# Editing a minibinder against an archaeal RNA polymerase

The target is DNA-directed RNA polymerase from Thermoproteota, possibly a single domain of it.

Target sequence: MPNMKQYTERDYIDEKLLMAVDKAAEILAEHISEWSDTIDAYWLLRRHEDEVGIPVTYDIVEQAVEKVRKTLESTDHSVSQVKV

Starting binder: SIPIKEIIRFARENGLPDILLALLEIALREAAALQGKVDTIDLTKRAVIRVIDILDKRFGDKLSDADKYRILKIIAKYGRENNPNFDKNPPPQ

Folding the sequences together gives this model.
């Protein structure tokens, strides 16, 4: 367990980013048929920015897309329409 | 790298009005500056999204979502058609 005296503003920002990426990935997965690339994913997530919790940046979109791709691969689905 | 003037010419040819072209040029130049460039930009997926973010931050109350989407589609199309590295994801700056 990390020492709370060493918890910094950077640590808080990183936690918010990870939470945002997780939520964004959930949204992308729920709408899997509505996007095929990062640009489509970006616009979709932008419309759900209140649920993401922080401004939707390229890094959030990229990480969320990658997370969805990894999840689909780990479940051995034949979905090939998700590209990075 | 792509000259910013060529992106603006393409956007005008695709029907973007002069007011939106002016705002787009400001955003493109700011995005280019973040890449250490002046009159050109490496128009990748990351850069396209960066331009939209800049438009939001600087002109959010002056641009509808429809205008931003139109800009997004136009510059993404140009980048995809004219930058062989469009889909590359370079490390974050």

All structures and binding effects described here are computed predictions, not measurements.

## Trial 1

Q: In the binder, valine 48 (helix 3) and alanine 76 (helix 4) both rest against target Ile39, while loop proline 92 has no steady contact. What's the verdict on valine 48 to isoleucine, alanine 76 to phenylalanine and proline 92 to arginine?

A: Unfavourable, with weaker predicted binding. No reliable bound structure emerges. Larger side chains may crowd target Ile39, but no single edit can be blamed. The starting design stays.

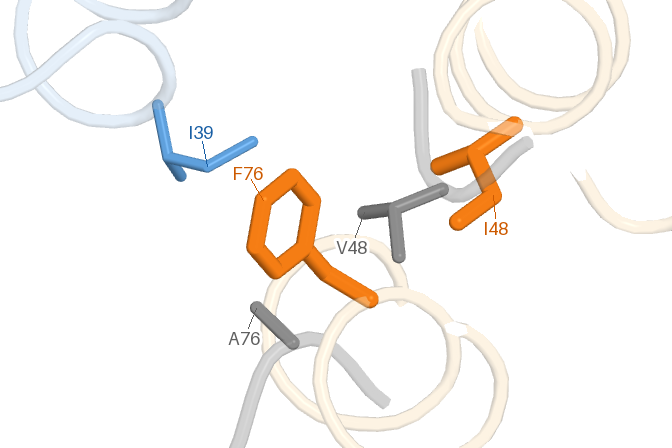
Alanine 76 to phenylalanine and valine 48 to isoleucine near target Ile39, with old side chains gray, new ones orange and target residues blue. These views use one predicted model apiece and draw its polar contacts as dashes; the discussion ignores those that don't recur across predictions.

## Trial 2

Q: Binder Asp56, in helix 3, forms a salt bridge with target Arg46, and binder Ala76 touches target Ile39. Do aspartate 56 to asparagine and alanine 76 to valine affect binding?

A: They seem to: predicted binding weakens, and the binder's placement becomes uncertain. Asparagine removes a charge and valine adds bulk, but their effects cannot be separated. Neither is kept.

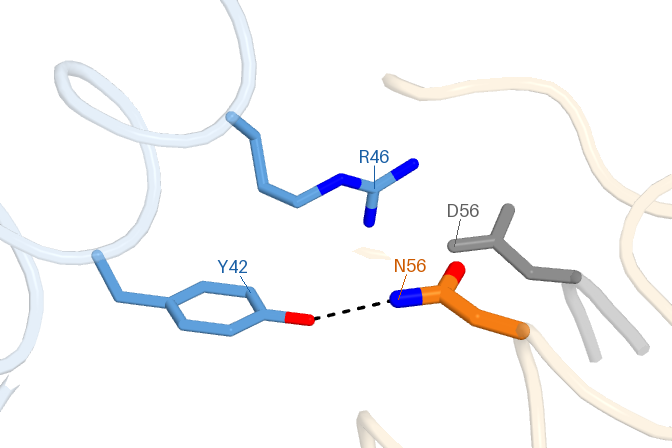
Aspartate 56 to asparagine, with target Tyr42 and Arg46.

## Trial 3

Q: The binder's own Arg46, in helix 3, lies against target Tyr58 and pairs with target Asp59. Binder Asp65, in helix 4, pairs with target Arg46, and binder Pro92 has no steady partner. Would arginine 46 to isoleucine, aspartate 65 to leucine and proline 92 to asparagine tighten or loosen the grip?

A: Loosen it, the prediction says, with no dependable bound arrangement. Hydrocarbon side chains cannot form salt bridges, which may explain the loss. The edits are dropped.

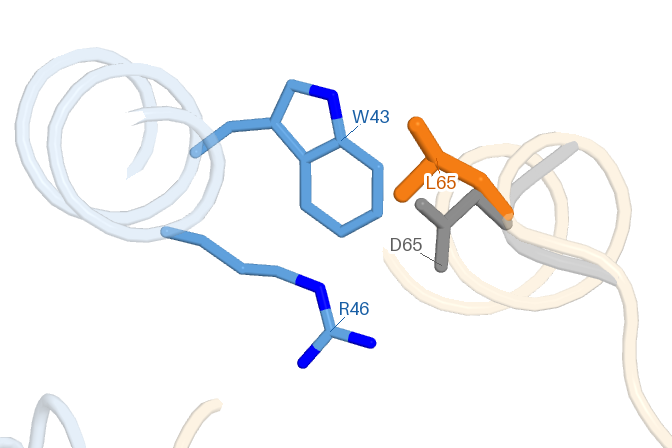
Aspartate 65 to leucine, laid onto the earlier design's pose, with target Trp43 and Arg46.

## Trial 4

Q: Binder Lys45, in helix 3, hydrogen-bonds to target Thr38 and touches both it and Ile39. Binder Arg80, in helix 4, pairs with target Asp37. What's the verdict on lysine 45 to leucine and arginine 80 to phenylalanine?

A: Unfavourable: modelled binding is weaker, and the complex is poorly defined. Removing positive charges that face an acidic target may be the cause. The starting design remains.

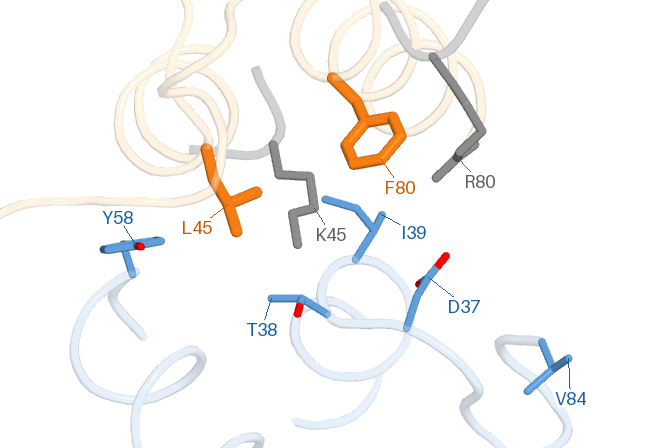
Lysine 45 to leucine and arginine 80 to phenylalanine, with target Asp37, Thr38, Ile39, Tyr58 and Val84.

## Trial 5

Q: Neither binder Ala22 (helix 2) nor Asp53 (helix 3) touches the target consistently. Do alanine 22 to arginine and aspartate 53 to glutamine affect binding?

A: They seem to: predicted binding improves. Binder Gln53 hydrogen-bonds to the backbone of target Val56, binder Lys68 now meets target Trp43, and binder Arg22 makes no steady contact. Glutamine is longer than aspartate and can donate a hydrogen bond, a plausible though untested source of the gain. Both edits carry forward.

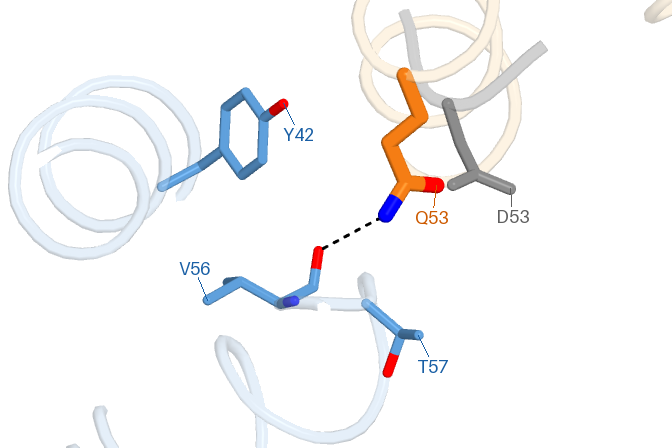
Aspartate 53 to glutamine, with target Tyr42, Val56 and Thr57.

## Trial 6

Q: Binder Ile52, in helix 3, leans on target Tyr42. Binder Lys68, in helix 4, touches target Trp43 but sits near the like charge of target Arg46. Binder Asp39, in a loop, has no steady contact. Would aspartate 39 to glycine, isoleucine 52 to aspartate and lysine 68 to glutamate tighten or loosen the grip?

A: Tighten it, by prediction. Binder Asp52 and Glu68 keep their aromatic neighbours and both form salt bridges with target Arg46. Asp52 also hydrogen-bonds to target Tyr42, while Gly39 stays out of contact. Binder Asp56 now nestles against target Arg46, and binder Asp65 loses its bridge to it. Replacing repulsion with attraction probably helps, though the credit is shared. This becomes the best design so far.

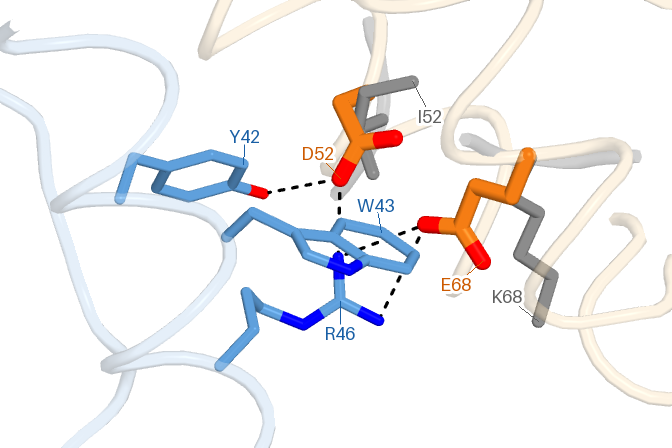
Isoleucine 52 to aspartate and lysine 68 to glutamate, with target Tyr42, Trp43 and Arg46.

## Trial 7

Q: Binder Val48 touches target Ile39, and binder Asn89, in a loop, hydrogen-bonds to and rests on target Tyr58. What's the verdict on valine 48 to alanine and asparagine 89 to proline?

A: Strongly unfavourable, with much weaker predicted binding. Ala48 only grazes target Ile39, and Pro89 hardly reaches target Tyr58 and Glu62. Alanine is probably too short, and proline cannot supply the hydrogen bond. Both are discarded.

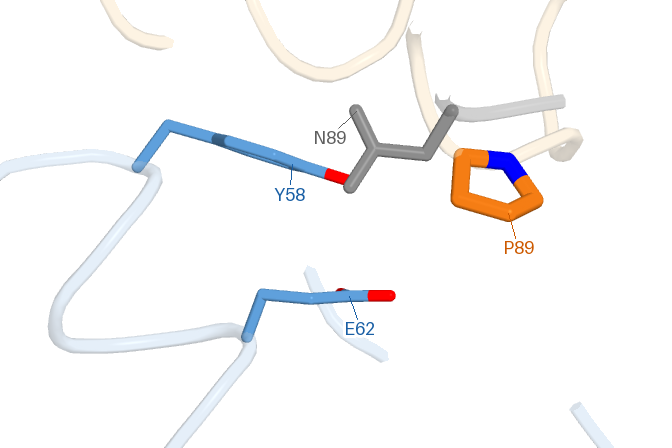
Asparagine 89 to proline, with target Tyr58 and Glu62.

## Trial 8

Q: Binder Arg46 engages target Tyr58 and Asp59, and binder Tyr69, in helix 4, lies against target Trp43. Do arginine 46 to tyrosine and tyrosine 69 to glutamate affect binding?

A: They seem to: predicted binding weakens sharply. Binder Tyr46 still meets target Tyr58, but the salt bridge is gone. Binder Glu69 touches target Trp43 and adds a hydrogen bond to it, which apparently cannot offset the lost charge pair, the lost aromatic ring at 69, or both. Neither edit stays.

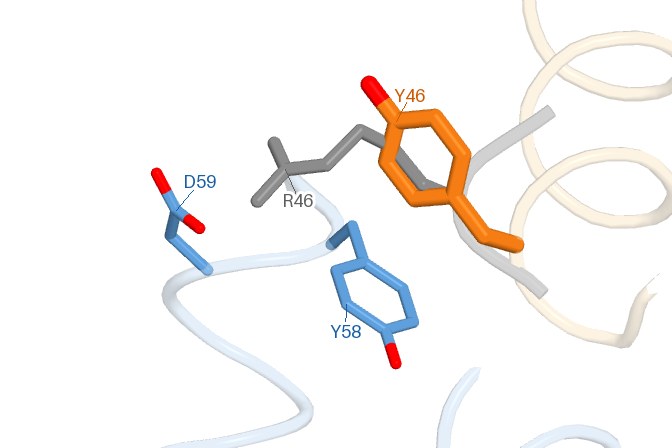
Arginine 46 to tyrosine, with target Tyr58 and Asp59.

## Trial 9

Q: Binder Arg46 engages target Tyr58 and Asp59, binder Glu68 engages target Trp43 and Arg46, and binder Arg80 now only brushes target Asp37 and Ile39. Would arginine 46 to histidine, glutamate 68 to tyrosine and arginine 80 to glutamate tighten or loosen the grip?

A: Loosen it greatly in the model, which finds no trustworthy placement. The edits likely break the salt bridges at binder positions 46 and 68 and bring negative charge toward target Asp37. None is kept.

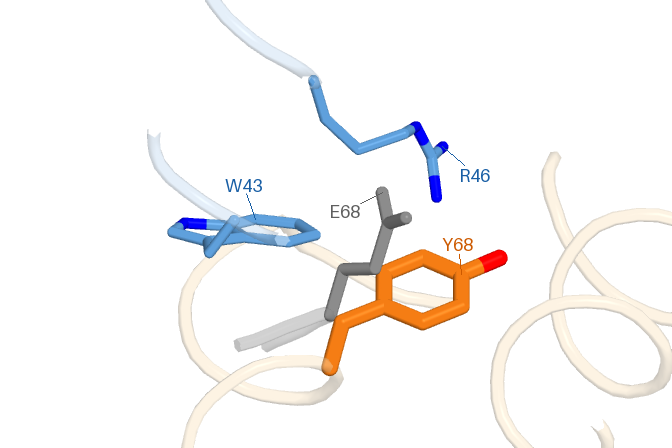
Glutamate 68 to tyrosine, with target Trp43 and Arg46.

## Trial 10

Q: Binder Arg46 touches target Tyr58 and pairs with Asp59. Binder Asp52 hydrogen-bonds to target Tyr42 and pairs with target Arg46. What's the verdict on arginine 46 to leucine and aspartate 52 to valine?

A: Unfavourable, with far weaker computed binding. Binder Leu46 and Val52 still touch target Tyr58 and Tyr42, respectively, but their polar links vanish. Nonpolar contact alone seems a poor substitute. The best design so far is unchanged.

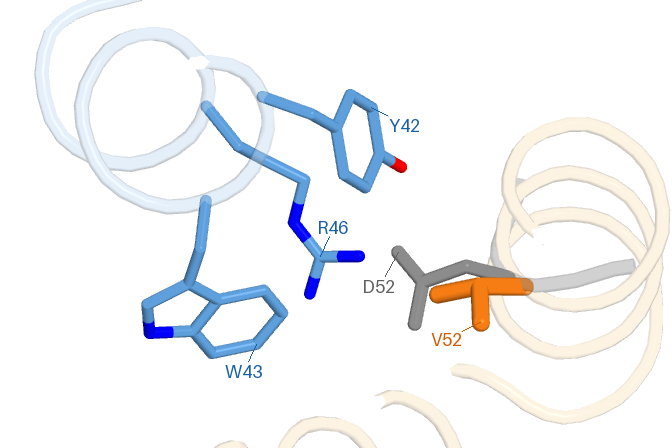
Aspartate 52 to valine, with target Tyr42, Trp43 and Arg46.

## Trial 11

Q: Binder Lys45 now touches target Thr38 and Tyr58 and pairs with Glu62. Binder Lys73, in helix 4, pairs with target Asp40. Do lysine 45 to methionine and lysine 73 to glutamine affect binding?

A: They seem to: predicted binding falls steeply. Met45 lies against target Thr38, Ile39 and Tyr58, Gln73 hydrogen-bonds to target Asp40, and binder Asn89 gains a hydrogen bond to target Glu62. These neutral contacts probably cannot replace the salt bridges. Both lysines stay.

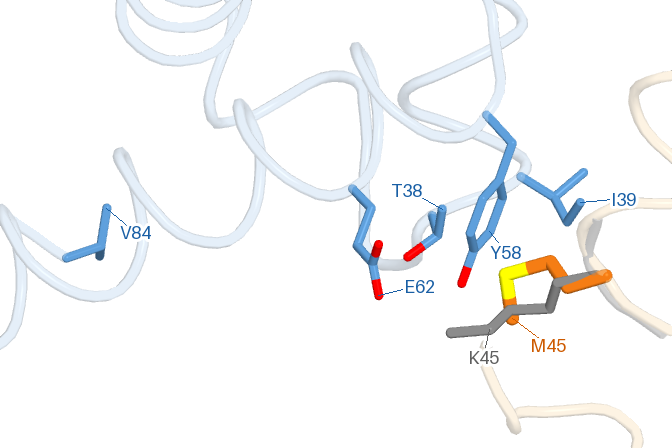
Lysine 45 to methionine, with target Thr38, Ile39, Tyr58, Glu62 and Val84.

## Trial 12

Q: Binder Gln53 hydrogen-bonds to the backbone of target Val56, and binder Arg80 skims target Asp37 and Ile39. Would glutamine 53 to phenylalanine and arginine 80 to glutamine tighten or loosen the grip?

A: Loosen it, as modelled. Phe53 gives up the hydrogen bond and scarcely meets target Tyr42, while Gln80 has no steady partner. Binder Lys73 gains a bridge to target Asp37, but binder Leu72 and Ala76 lose touch with target Ile39, suggesting that helix 4 shifts. The edits are dropped.

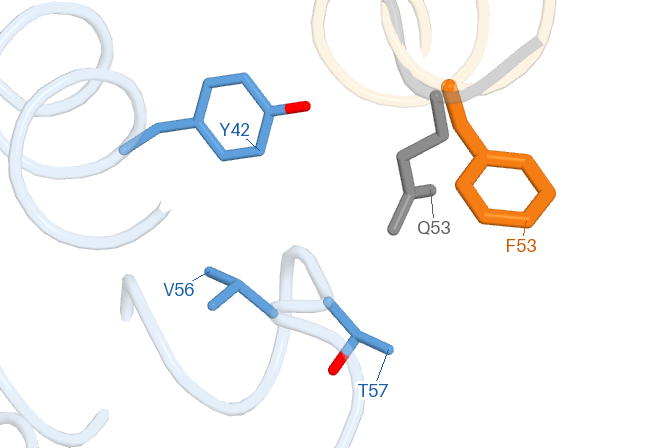
Glutamine 53 to phenylalanine, with target Tyr42, Val56 and Thr57.

## Trial 13

Q: Binder Asp56 touches and pairs with target Arg46, while binder Phe86, in a loop, has no steady contact. What's the verdict on aspartate 56 to serine and phenylalanine 86 to tyrosine?

A: Favourable: predicted binding improves. Ser56 hydrogen-bonds to target Arg46, and Tyr86 lightly brushes target Ile39. The contacts do not clearly explain the gain. With binder Asp52 and Glu68 already serving that arginine, further negative charge may be unnecessary. Both edits join the best design so far.

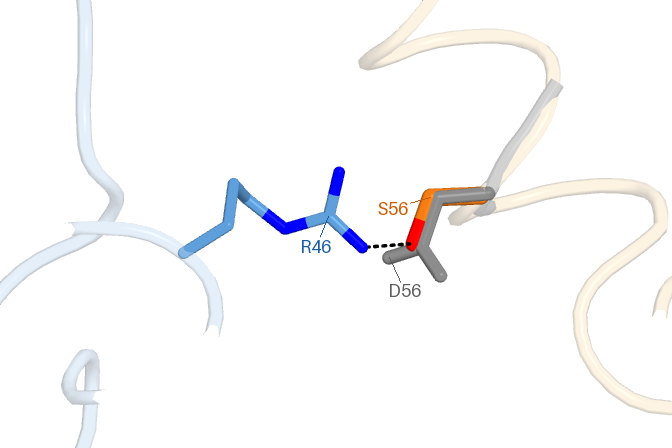
Aspartate 56 to serine, with target Arg46.

## Trial 14

Q: Binder Glu68 engages target Trp43 and Arg46, binder Ala76 touches target Ile39, and binder Asn89 hydrogen-bonds to target Tyr58. Do glutamate 68 to methionine, alanine 76 to serine and asparagine 89 to glycine affect binding?

A: They seem to: predicted binding becomes much weaker. Met68 and Ser76 keep the contacts with target Trp43 and Ile39, and binder Lys45 gains a hydrogen bond to target Thr38. However, the salt bridge at 68 is lost and Gly89 hardly reaches target Tyr58, which together may explain the drop. None carries forward.

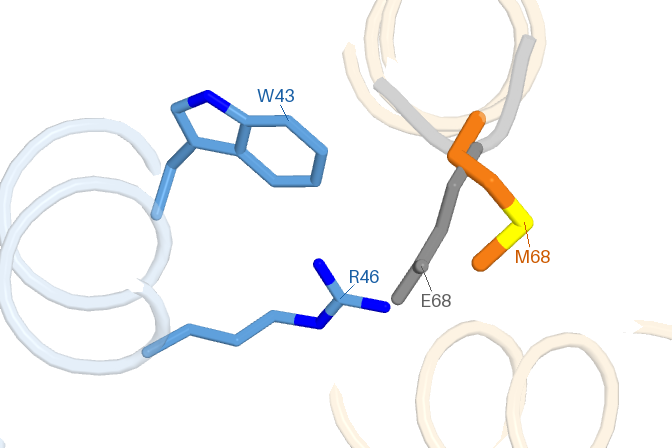
Glutamate 68 to methionine, with target Trp43 and Arg46.

## Trial 15

Q: Binder Leu72, in helix 4, sits against target Ile39, Tyr42 and Trp43. Binder Glu68 engages target Trp43 and Arg46, and binder Ala76 touches target Ile39. Would glutamate 68 to alanine, leucine 72 to phenylalanine and alanine 76 to isoleucine tighten or loosen the grip?

A: Loosen it, in the prediction. Phe72 and Ile76 keep the same neighbours, but Ala68 only grazes its former partners. Binder Lys45, Asp52 and Gln53 gain contacts, while binder Val48, Ser56 and Lys73 lose theirs with target Ile39, Arg46 and Asp40, respectively. The missing charge, or rearrangement around the added bulk, may be responsible. The edits are discarded.

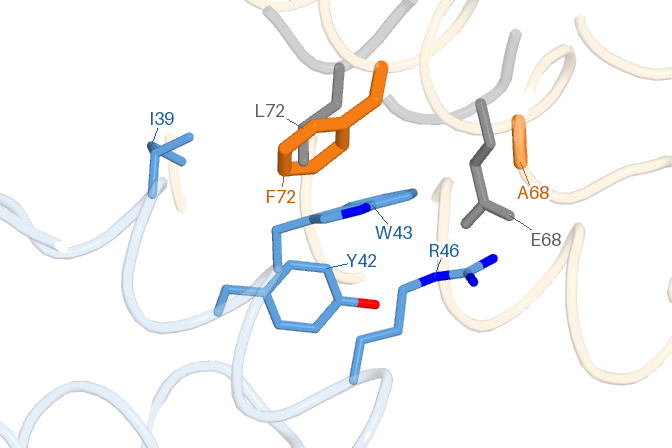
Leucine 72 to phenylalanine and glutamate 68 to alanine, with target Ile39, Tyr42, Trp43 and Arg46.

## Trial 16

Q: Binder Arg46 engages target Tyr58 and Asp59, and binder Leu72 touches target Ile39, Tyr42 and Trp43. What's the verdict on arginine 46 to isoleucine and leucine 72 to phenylalanine?

A: Strongly unfavourable, with much weaker predicted binding and no well-defined complex. Phenylalanine was accommodated in trial 15, which casts some suspicion on losing the arginine, though neither edit is tested alone. Neither is kept.

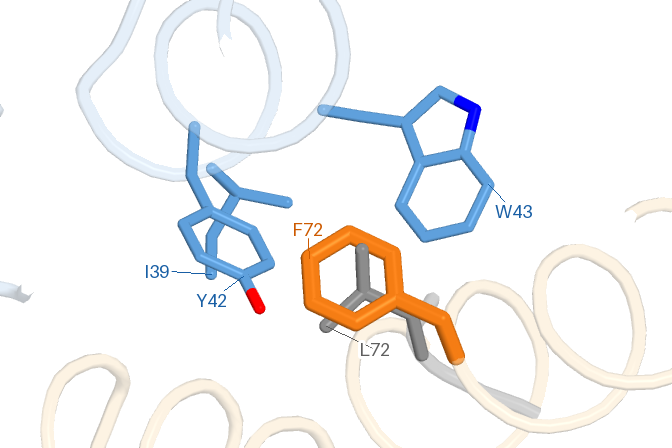
Leucine 72 to phenylalanine, with target Ile39, Tyr42 and Trp43.

## Trial 17

Q: Binder Arg46 engages target Tyr58 and Asp59, and binder Asp52 engages target Tyr42 and Arg46. Do arginine 46 to leucine and aspartate 52 to phenylalanine affect binding?

A: They seem to: predicted binding weakens greatly, and the model cannot place the binder reliably. As in trial 10, the lost salt bridges are a likely cause, and the bulky ring may also fit poorly. The edits are dropped.

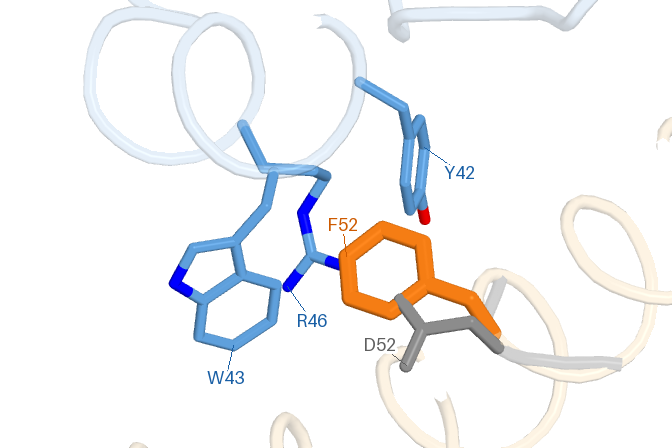
Aspartate 52 to phenylalanine, laid onto the earlier design's pose, with target Tyr42, Trp43 and Arg46.

## The overall best design

The best design comes from trial 13 and combines the edits of trials 5, 6 and 13. It is predicted to bind far better than the start, with a confidently modelled interface.

Final binder: SIPIKEIIRFARENGLPDILLRLLEIALREAAALQGKVGTIDLTKRAVIRVDQILSKRFGDKLSDADEYRILKIIAKYGRENNPNYDKNPPPQ

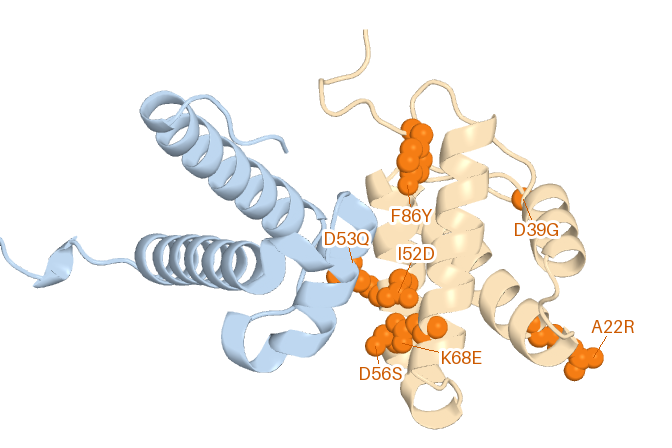
The whole final complex, with the target pale blue, the binder pale orange and the side chains that differ from the start as orange spheres.

## What this target wants

The predictions favour a nonpolar core on binder helices 3 and 4. Binder Val48, Ile49, Tyr69, Leu72 and Ala76 together cover target Ile39, Tyr42, Trp43 and Tyr58.

Around that core, they favour matched charges. Target Arg46 suits acidic residues at binder positions 52 and 68, with serine at 56. Target Asp59 suits arginine at binder position 46, and target Asp40 suits lysine at 73. Binder Lys45 is also worth keeping, beside target Thr38. Glutamine at binder position 53 and asparagine at 89 supply hydrogen bonds to the target's Val56 backbone and Tyr58.

The predictions disfavour a positive charge near target Arg46, swapping salt bridges for nonpolar contact, and resizing the core side chains. Every variant that replaces binder Arg46, Glu68 or Ala76 fares worse. Because edits always come in groups, these preferences are inferred from patterns across trials.